# Minibinder substitutions against a DUF2384 domain-containing protein

The target is a DUF2384 domain-containing protein from unclassified Comamonadaceae, and the sequence shown may be one domain of it.

Target sequence: MHTATAPPEDISALGHALRSNANAYHPFAHQPQIGPPDRQFIEMLDAYRESGGLMRLPELASLWHGHGLSGTRRLAHWIQNRKVICFDWGSTLWLPMVQFNRSTMTLLPGFEDILAELVTVFNDSDLAQWFSVPNTWLAGRSPADALASAAPEVLLAARAERHNSAQ

Its site combines a helical stretch from I11 to S20, a largely helical surface spanning L57, P58 and T72 to Q80, and a strand region around D88 to L93, with R82 and D124 nearby. The binder is a 64-residue helical miniprotein.

Starting sequence: MSKEEEDRELIERAKAFFKQNPGIDPPEAALQFLIETGFSLSNYPNFRKLLRIINKAFKALRAR

Predicted complex (target, then binder):
């Protein structure tokens, strides 16, 4: 058992705060709300806007079919094996577009390793939330906003999250 | 309608779709079926469980 807190306590507290339920629990669960439409999903849409937005699965599948690729086969394998972020809201599935290289219809470099760290500790909605919120390991950028330019730093943040969630 | 009755209806619709597409890979068939139905099954809060149910139905049909 590692008993020495090698990082400073404020860094450990920040890693714990990232892992805390403040962001992860029920961030994207669709619940009937008293009054207005689900603001939680609207906030999610906003959070991903700068990194390419969210796309519904049927739209993505249609886009990839139009490129002459076996898009639904590749998507099906990625979704079923948790190689992509894919979450349910409003009776449809949504995927953040930041995870894809849209010109080649492949995953961004480094994304698979990042996701592999997180799938053992997060469900699909937690994954989408984690990528969407500011992260102190990333100097206040969200992982979604940092992914294309700083994938190695996002991987470090994901490893920190996995380590803290293992406890 | 009970959840178990909804599951059975989903399975029967999935089986019909698979029979109409006999060469398709079962995971791809499951996803194509969900896409084509428009995810009208709003009572399924865990889509991975839903996909596993459909995949089992397709595998059972191929075992015949």
């Amino acid at each position: 058992m590692h008993t020495a807190t090698a990082p400073p306590e404020d860094i450990s507290a920040l890693g714990h705060a990232l892992r805390s339920n403040a962001n992860a629990y029920h961030p994207f669960a669709h619940q009937p709300q008293i009054g207005p439409p689900d603001r939680q999903f609207i906030e999610m849409l906003d959070a991903y806007r700068e990194s390419g937005g969210l796309m519904r699965l049927p739209e993505l599948a249609s886009l990839w079919h139009g490129h002459g690729l076996s898009g639904t086969r590749r998507l099906a394998h990625w979704i079923q094996n948790r190689k992509v972020i894919c979450f349910d809201w409003g009776s449809t599935l949504w995927l953040p577009m930041v995870q894809f290289n849209r010109s080649t219809m492949t995953l961004l470099p480094g994304f698979e390793d990042i996701l592999a760290e997180l799938v053992t500790v997060f469900n699909d909605s937690d994954l989408a939330q984690w990528f969407s919120v500011p992260n102190t390991w990333l100097a206040g950028r969200s992982p979604a906003d940092a992914l294309a330019s700083a994938a190695p730093e996002v991987l470090l943040a994901a490893r920190a999250e996995r380590h803290n969630s293992a406890q | 309608m009970s959840k178990e009755e909804e599951d059975r209806e989903l399975i029967e619709r999935a089986k019909a779709f698979f029979k109409q597409n006999p060469g398709i890979d079962p995971p791809e068939a499951a996803l194509q079926f969900l896409i084509e139905t428009g995810f009208s099954l709003s009572n399924y809060p865990n889509f991975r469980k839903l996909l596993r149910i459909i995949n089992k139905a397709f595998k059972a049909l191929r075992a015949r």

All structures and binding outcomes here are computed, and none is measured. Each design is made from, and compared with, the best so far, called the incumbent. Substitutions always refer to the binder.

## Helices 2 and 3 and the loop before them

With D25->E and L51->E together, the binder likely ranks far below the incumbent. Loop residue D25 originally rests on target R73, while L51 in helix 3 grazes target I79 and Q80; the variant has no reliable placement. A new charge beside I79 may be costly, but the two effects cannot be separated.

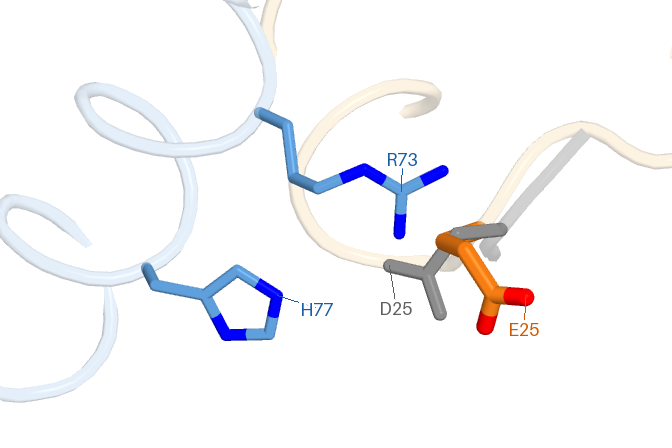
D25->E near target R73 and H77, with the variant laid onto the earlier pose; old side chains are gray, new ones orange and target residues blue. Dashes in these pictures mark polar contacts in a single prediction; only those that persist from model to model count as bonds in the text.

For L31->Y, the predicted result is a large loss in binding. L31, in helix 2, packs against target L57, A76 and I79, and with tyrosine the complex becomes uncertain. This nonpolar patch probably cannot accommodate a bulky ring with a hydroxyl.

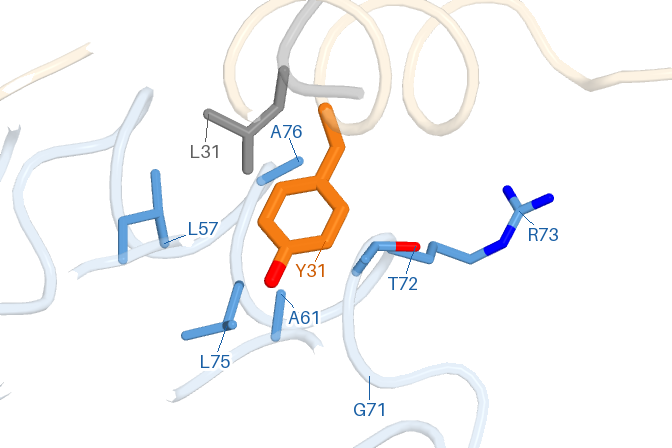
L31->Y overlaid on the earlier pose, with target L57, T72, L75 and A76.

Modelled binding strength for F47->V seems lower than for the incumbent. The helix 3 phenylalanine lies against target C86, L93 and D124, whereas the valine variant lacks a dependable pose. The smaller side chain presumably leaves this space underfilled.

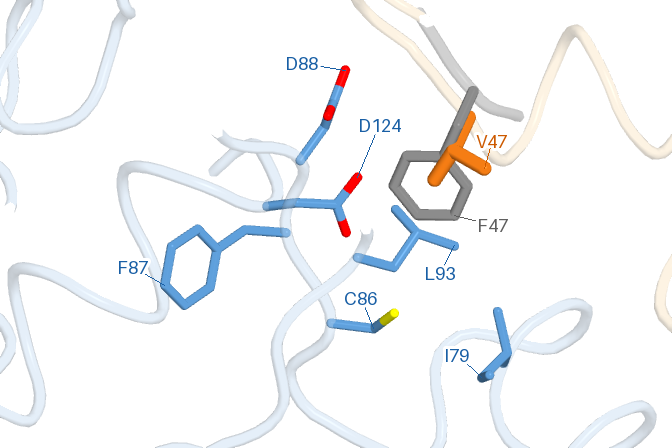
F47->V overlaid on the earlier pose, with target I79, C86, L93 and D124.

With N55->V, the binder is predicted to rank above the incumbent, and the substitution is kept. N55 in helix 3 has no steady target contact, and valine only brushes target Q80, too little to explain the gain. The pose shifts: binder L10 and F39 reach target L18, and D25 hydrogen-bonds to target H77, while E28 loses its hydrogen bond to target T72.

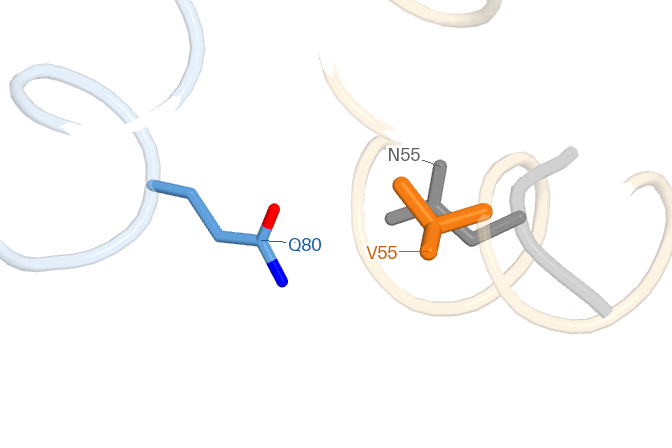
N55->V beside target Q80, with the old binder laid onto the new pose.

L31->V brings a large loss in computed binding. Valine still meets target A76 and I79 but trades L57 for Q80, and binder D25 loses its links to target R73 and H77. Since both a larger and a smaller residue fare badly, the patch appears to suit leucine's reach and shape.

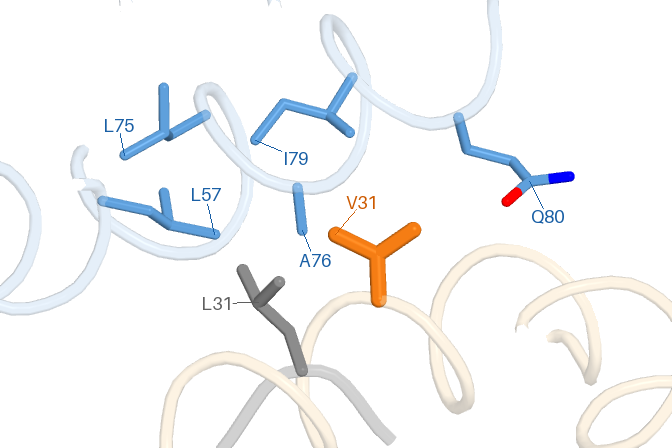
L31->V with target L57, A76, I79 and Q80.

## Helix 1 and the target's N-terminal helix

Predicted binding for I11->Y is far weaker than for the incumbent. Binder I11, in helix 1, packs against the target's own I11, and tyrosine leaves no convincing complex. The ring may crowd the meeting of the helices or disturb the binder's fold.

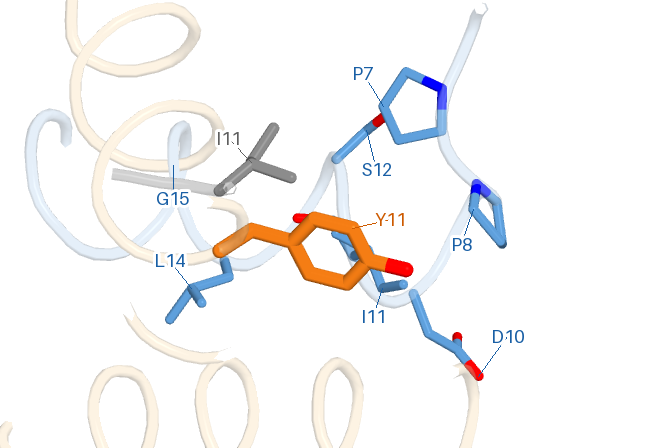
I11->Y overlaid on the earlier pose, with target I11, L14 and G15.

With D7->L and I53->T, the binder likely ranks alongside the incumbent, which stays. D7 gives up packing on target G15 and R19 and a salt bridge to R19; position 53, in helix 3, withdraws from target A13, L14 and A17. New contacts in the shifted pose, including binder L31 on target T72 and L75, may compensate.

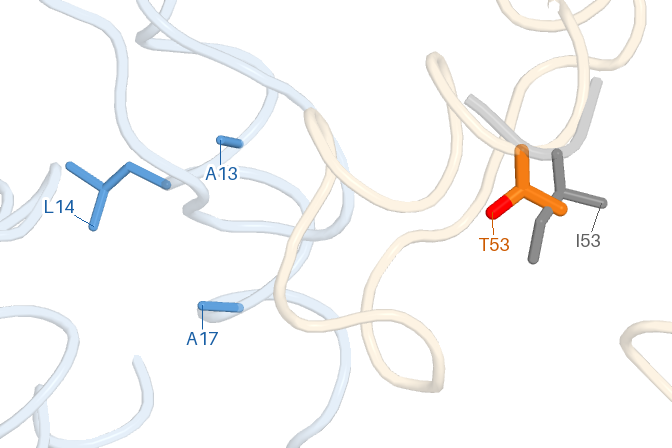
I53->T with target A13, L14 and A17.

## The loops and the charged contacts

For F39->L, the predicted result is parity, and the incumbent is retained. Either loop residue packs on target L18, so this contact seems not to need an aromatic ring. A salt bridge between binder K56 and target D10 disappears at no evident cost.

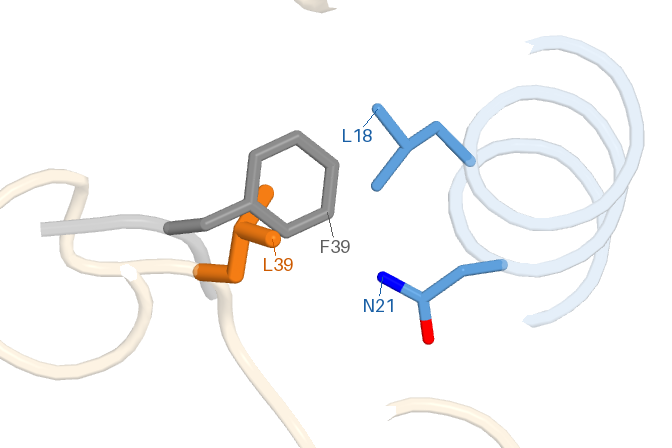
F39->L with target L18 and N21.

Binding for D25->P is predicted to be weaker than for the incumbent. Aspartate forms a salt bridge with target R73 and a hydrogen bond with H77, whereas proline only skims R73. Losing these polar links, and stiffening the loop, could account for the decline.

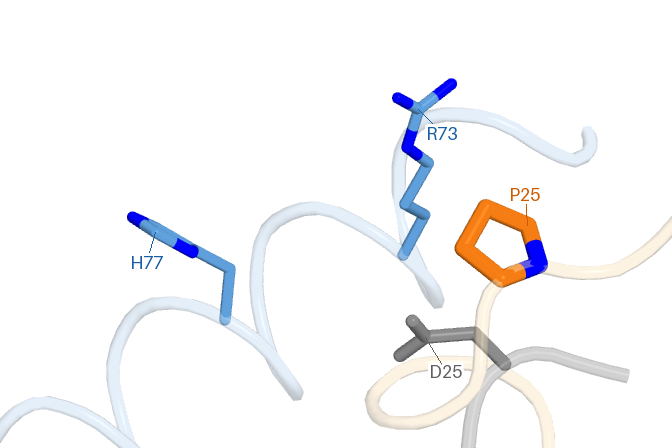
D25->P with target R73 and H77.

With E28->D, the binder likely falls far below the incumbent. E28 in helix 2 packs along target T72 and R73, and the aspartate variant cannot be placed with confidence. Charge is unchanged, which points to glutamate's longer reach or its greater preference for helices.

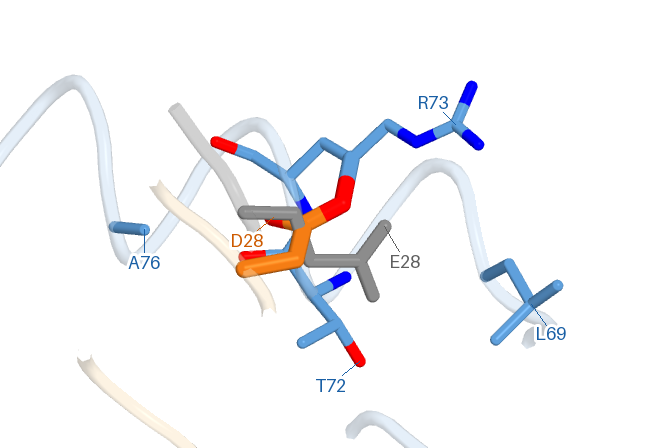
E28->D overlaid on the earlier pose, with target T72, R73 and A76.

D7->L combined with R48->K gives a loss in modelled binding. Position 7 again leaves target G15 and R19. R48, in helix 3, hydrogen-bonds to the backbone of target I79, packs on Q80 and R82 and forms a salt bridge with D124. In a different pose, lysine keeps that bridge and makes a backbone hydrogen bond to target D88, but loses the rest. The earlier neutral result involving D7->L casts suspicion on lysine without isolating it.

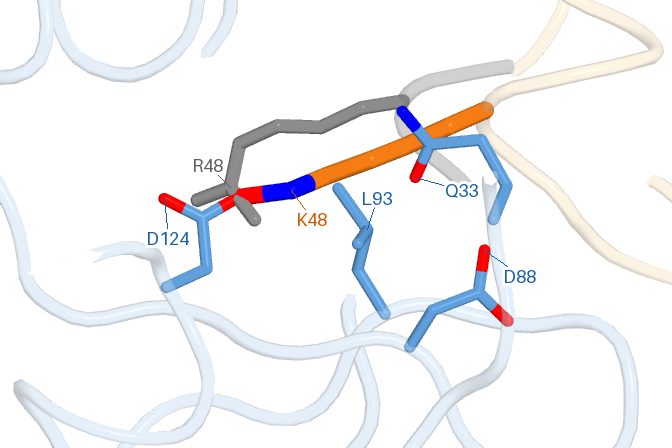
R48->K with target D88, L93 and D124, the old binder laid onto the new pose.

## Around target Q80

Predicted binding strength for P27->L is higher than for the incumbent, which this design replaces. Proline, early in helix 2, contacts only target H77; leucine spreads across A76, H77 and Q80, plausibly burying more surface. The pose also shifts, bringing binder L41 onto target D88 and S91 and taking L10 and F39 off target L18.

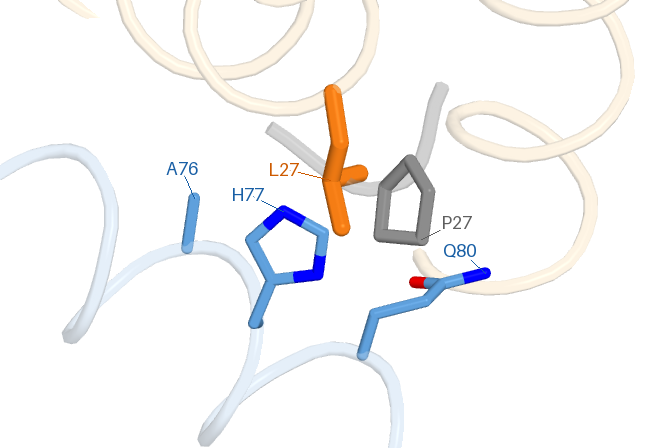
P27->L with target A76, H77 and Q80.

With R48->M, the binder is expected to rank far below the incumbent. The arginine's hydrogen bonds to target I79 and Q80 and its salt bridge to D124 vanish, and methionine lies on target P58 and S91 to L93 in a different pose. Together with the lysine design, this suggests that arginine's branched, charged tip helps fix the orientation, despite the like charge of target R82 nearby.

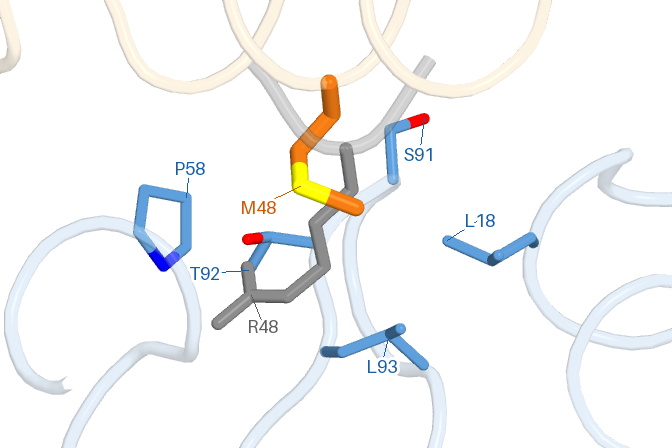
R48->M with target P58, S91, T92 and L93, the old binder laid onto the new pose.

## The rim of the interface

For I35->L, computed binding is on a par with the incumbent, so isoleucine remains. Both residues pack from helix 2 onto target L57 and P58, which appear to accept either nonpolar shape.

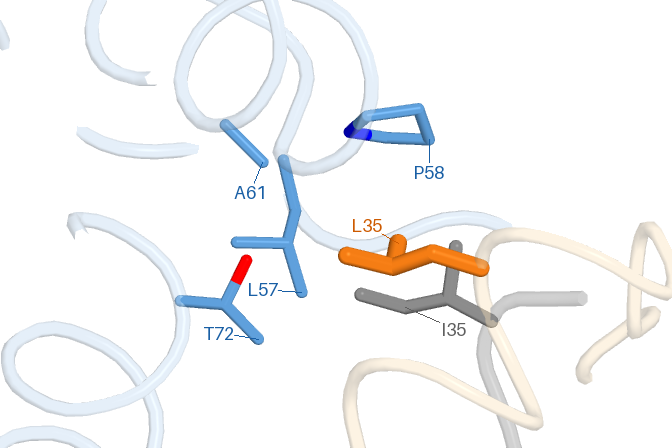
I35->L with target L57, P58 and A61.

Predicted binding for S42->L seems level with the incumbent, and the substitution is not kept. The loop serine is only just in contact with target S91, while leucine packs on target L18. Binder L41 meanwhile leaves target D88 and S91, so the shifted pose may simply exchange one contact area for another.

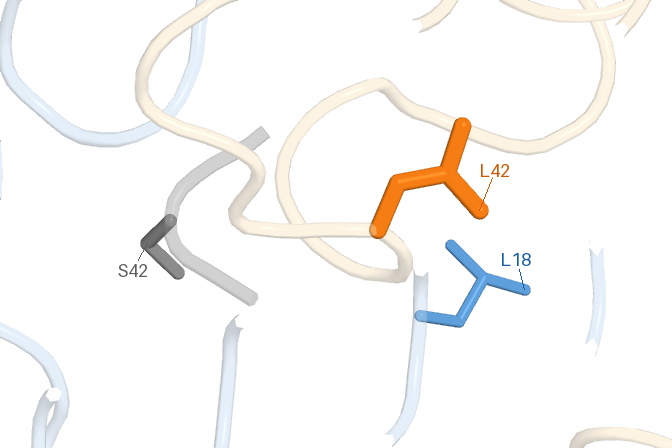
S42->L beside target L18, with the old binder laid onto the new pose.

With P45->K, the binder likely ranks about equal to the incumbent, which again stands. This loop position moves from grazing target L18 to packing on A22. The salt bridge to target R73 passes from binder D25 to E28, perhaps an even trade.

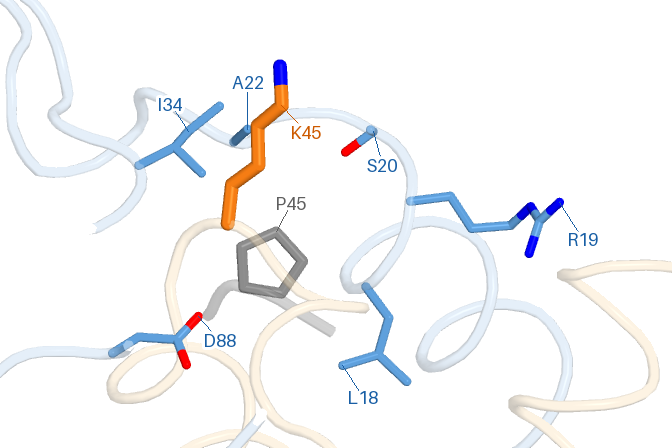
P45->K with target L18, R19 and A22.

I53->K yields no clear change in modelled binding and is set aside. Isoleucine packs on target L14, whereas lysine finds no steady partner. As the earlier threonine design also suggests, this contact seems dispensable.

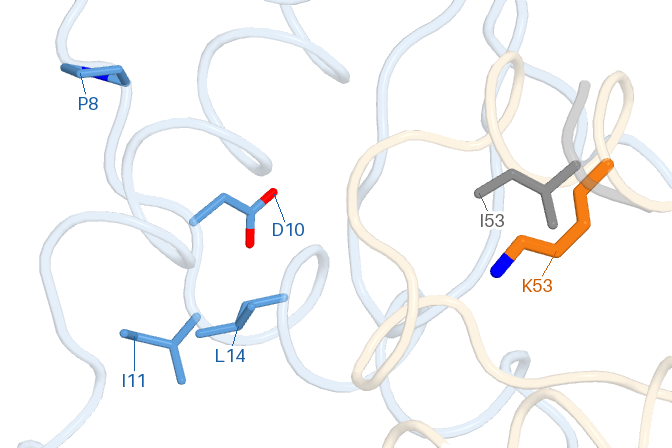
I53->K with target I11 and L14.

Binding for D25->E with R52->K is predicted to be stronger than for the incumbent, and both are kept. E25 packs on target R73 and H77 and preserves the H77 hydrogen bond, though not the R73 salt bridge. Position 52, in helix 3, only brushes target Q80 with either residue. In the shifted pose, binder L31 gains target T72 and L75, and I53 gains target L18. Neither substitution can be credited alone. The tolerance of E25 here does implicate L51->E in the first design's decline, although the background differs.

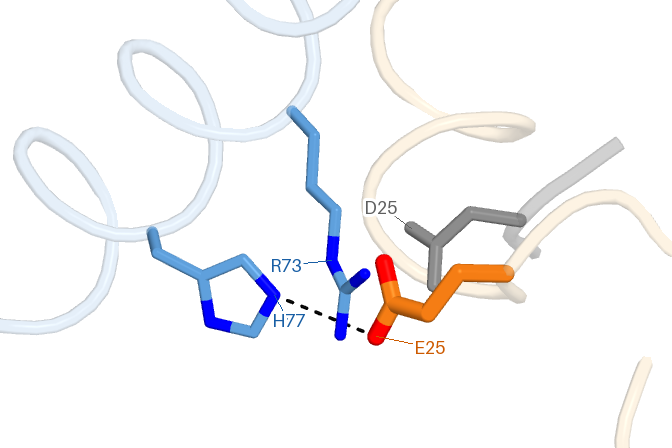
D25->E with target R73 and H77.

## The complete interface

This last design is the best overall, carrying N55->V, P27->L, D25->E and R52->K. It is predicted to bind far better than the starting design, and its interface is modelled with confidence.

Final sequence: MSKEEEDRELIERAKAFFKQNPGIEPLEAALQFLIETGFSLSNYPNFRKLLKIIVKAFKALRAR

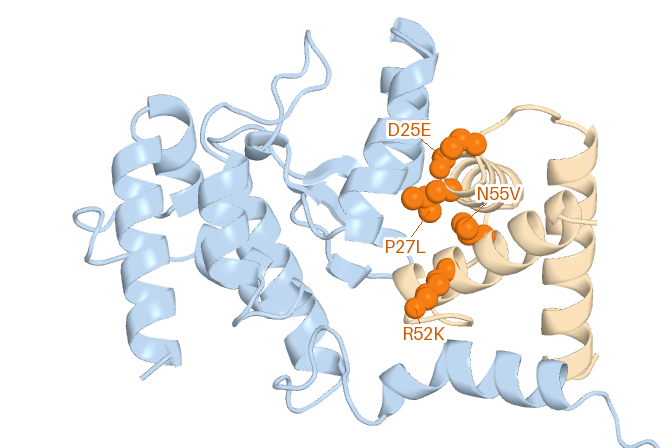
The final complex, with the target pale blue, the binder pale orange and side chains that differ from the start as orange spheres.

The predictions favor a closely fitted nonpolar center: binder L31 against target T72, L75 and A76, L27 across target A76, H77 and Q80, and the large ring of F47 against target L57, I79 and L93. Isoleucine is preferred to tyrosine at binder position 11, facing target L14, and valine to asparagine at 55, for reasons the contacts leave unclear.

Around that center, they favor arginine at binder position 48 for the target's I79 backbone and D124, glutamate at 28 along target T72 and R73, and an acidic residue at 25 able to hydrogen-bond to target H77. Positions 35 and 39 accept leucine, and 42, 45 and 53 tolerate changes in polarity. The changes to avoid are resizing L31, shortening E28 or F47, enlarging I11, placing proline at 25 and replacing R48, and probably also putting a negative charge at 51.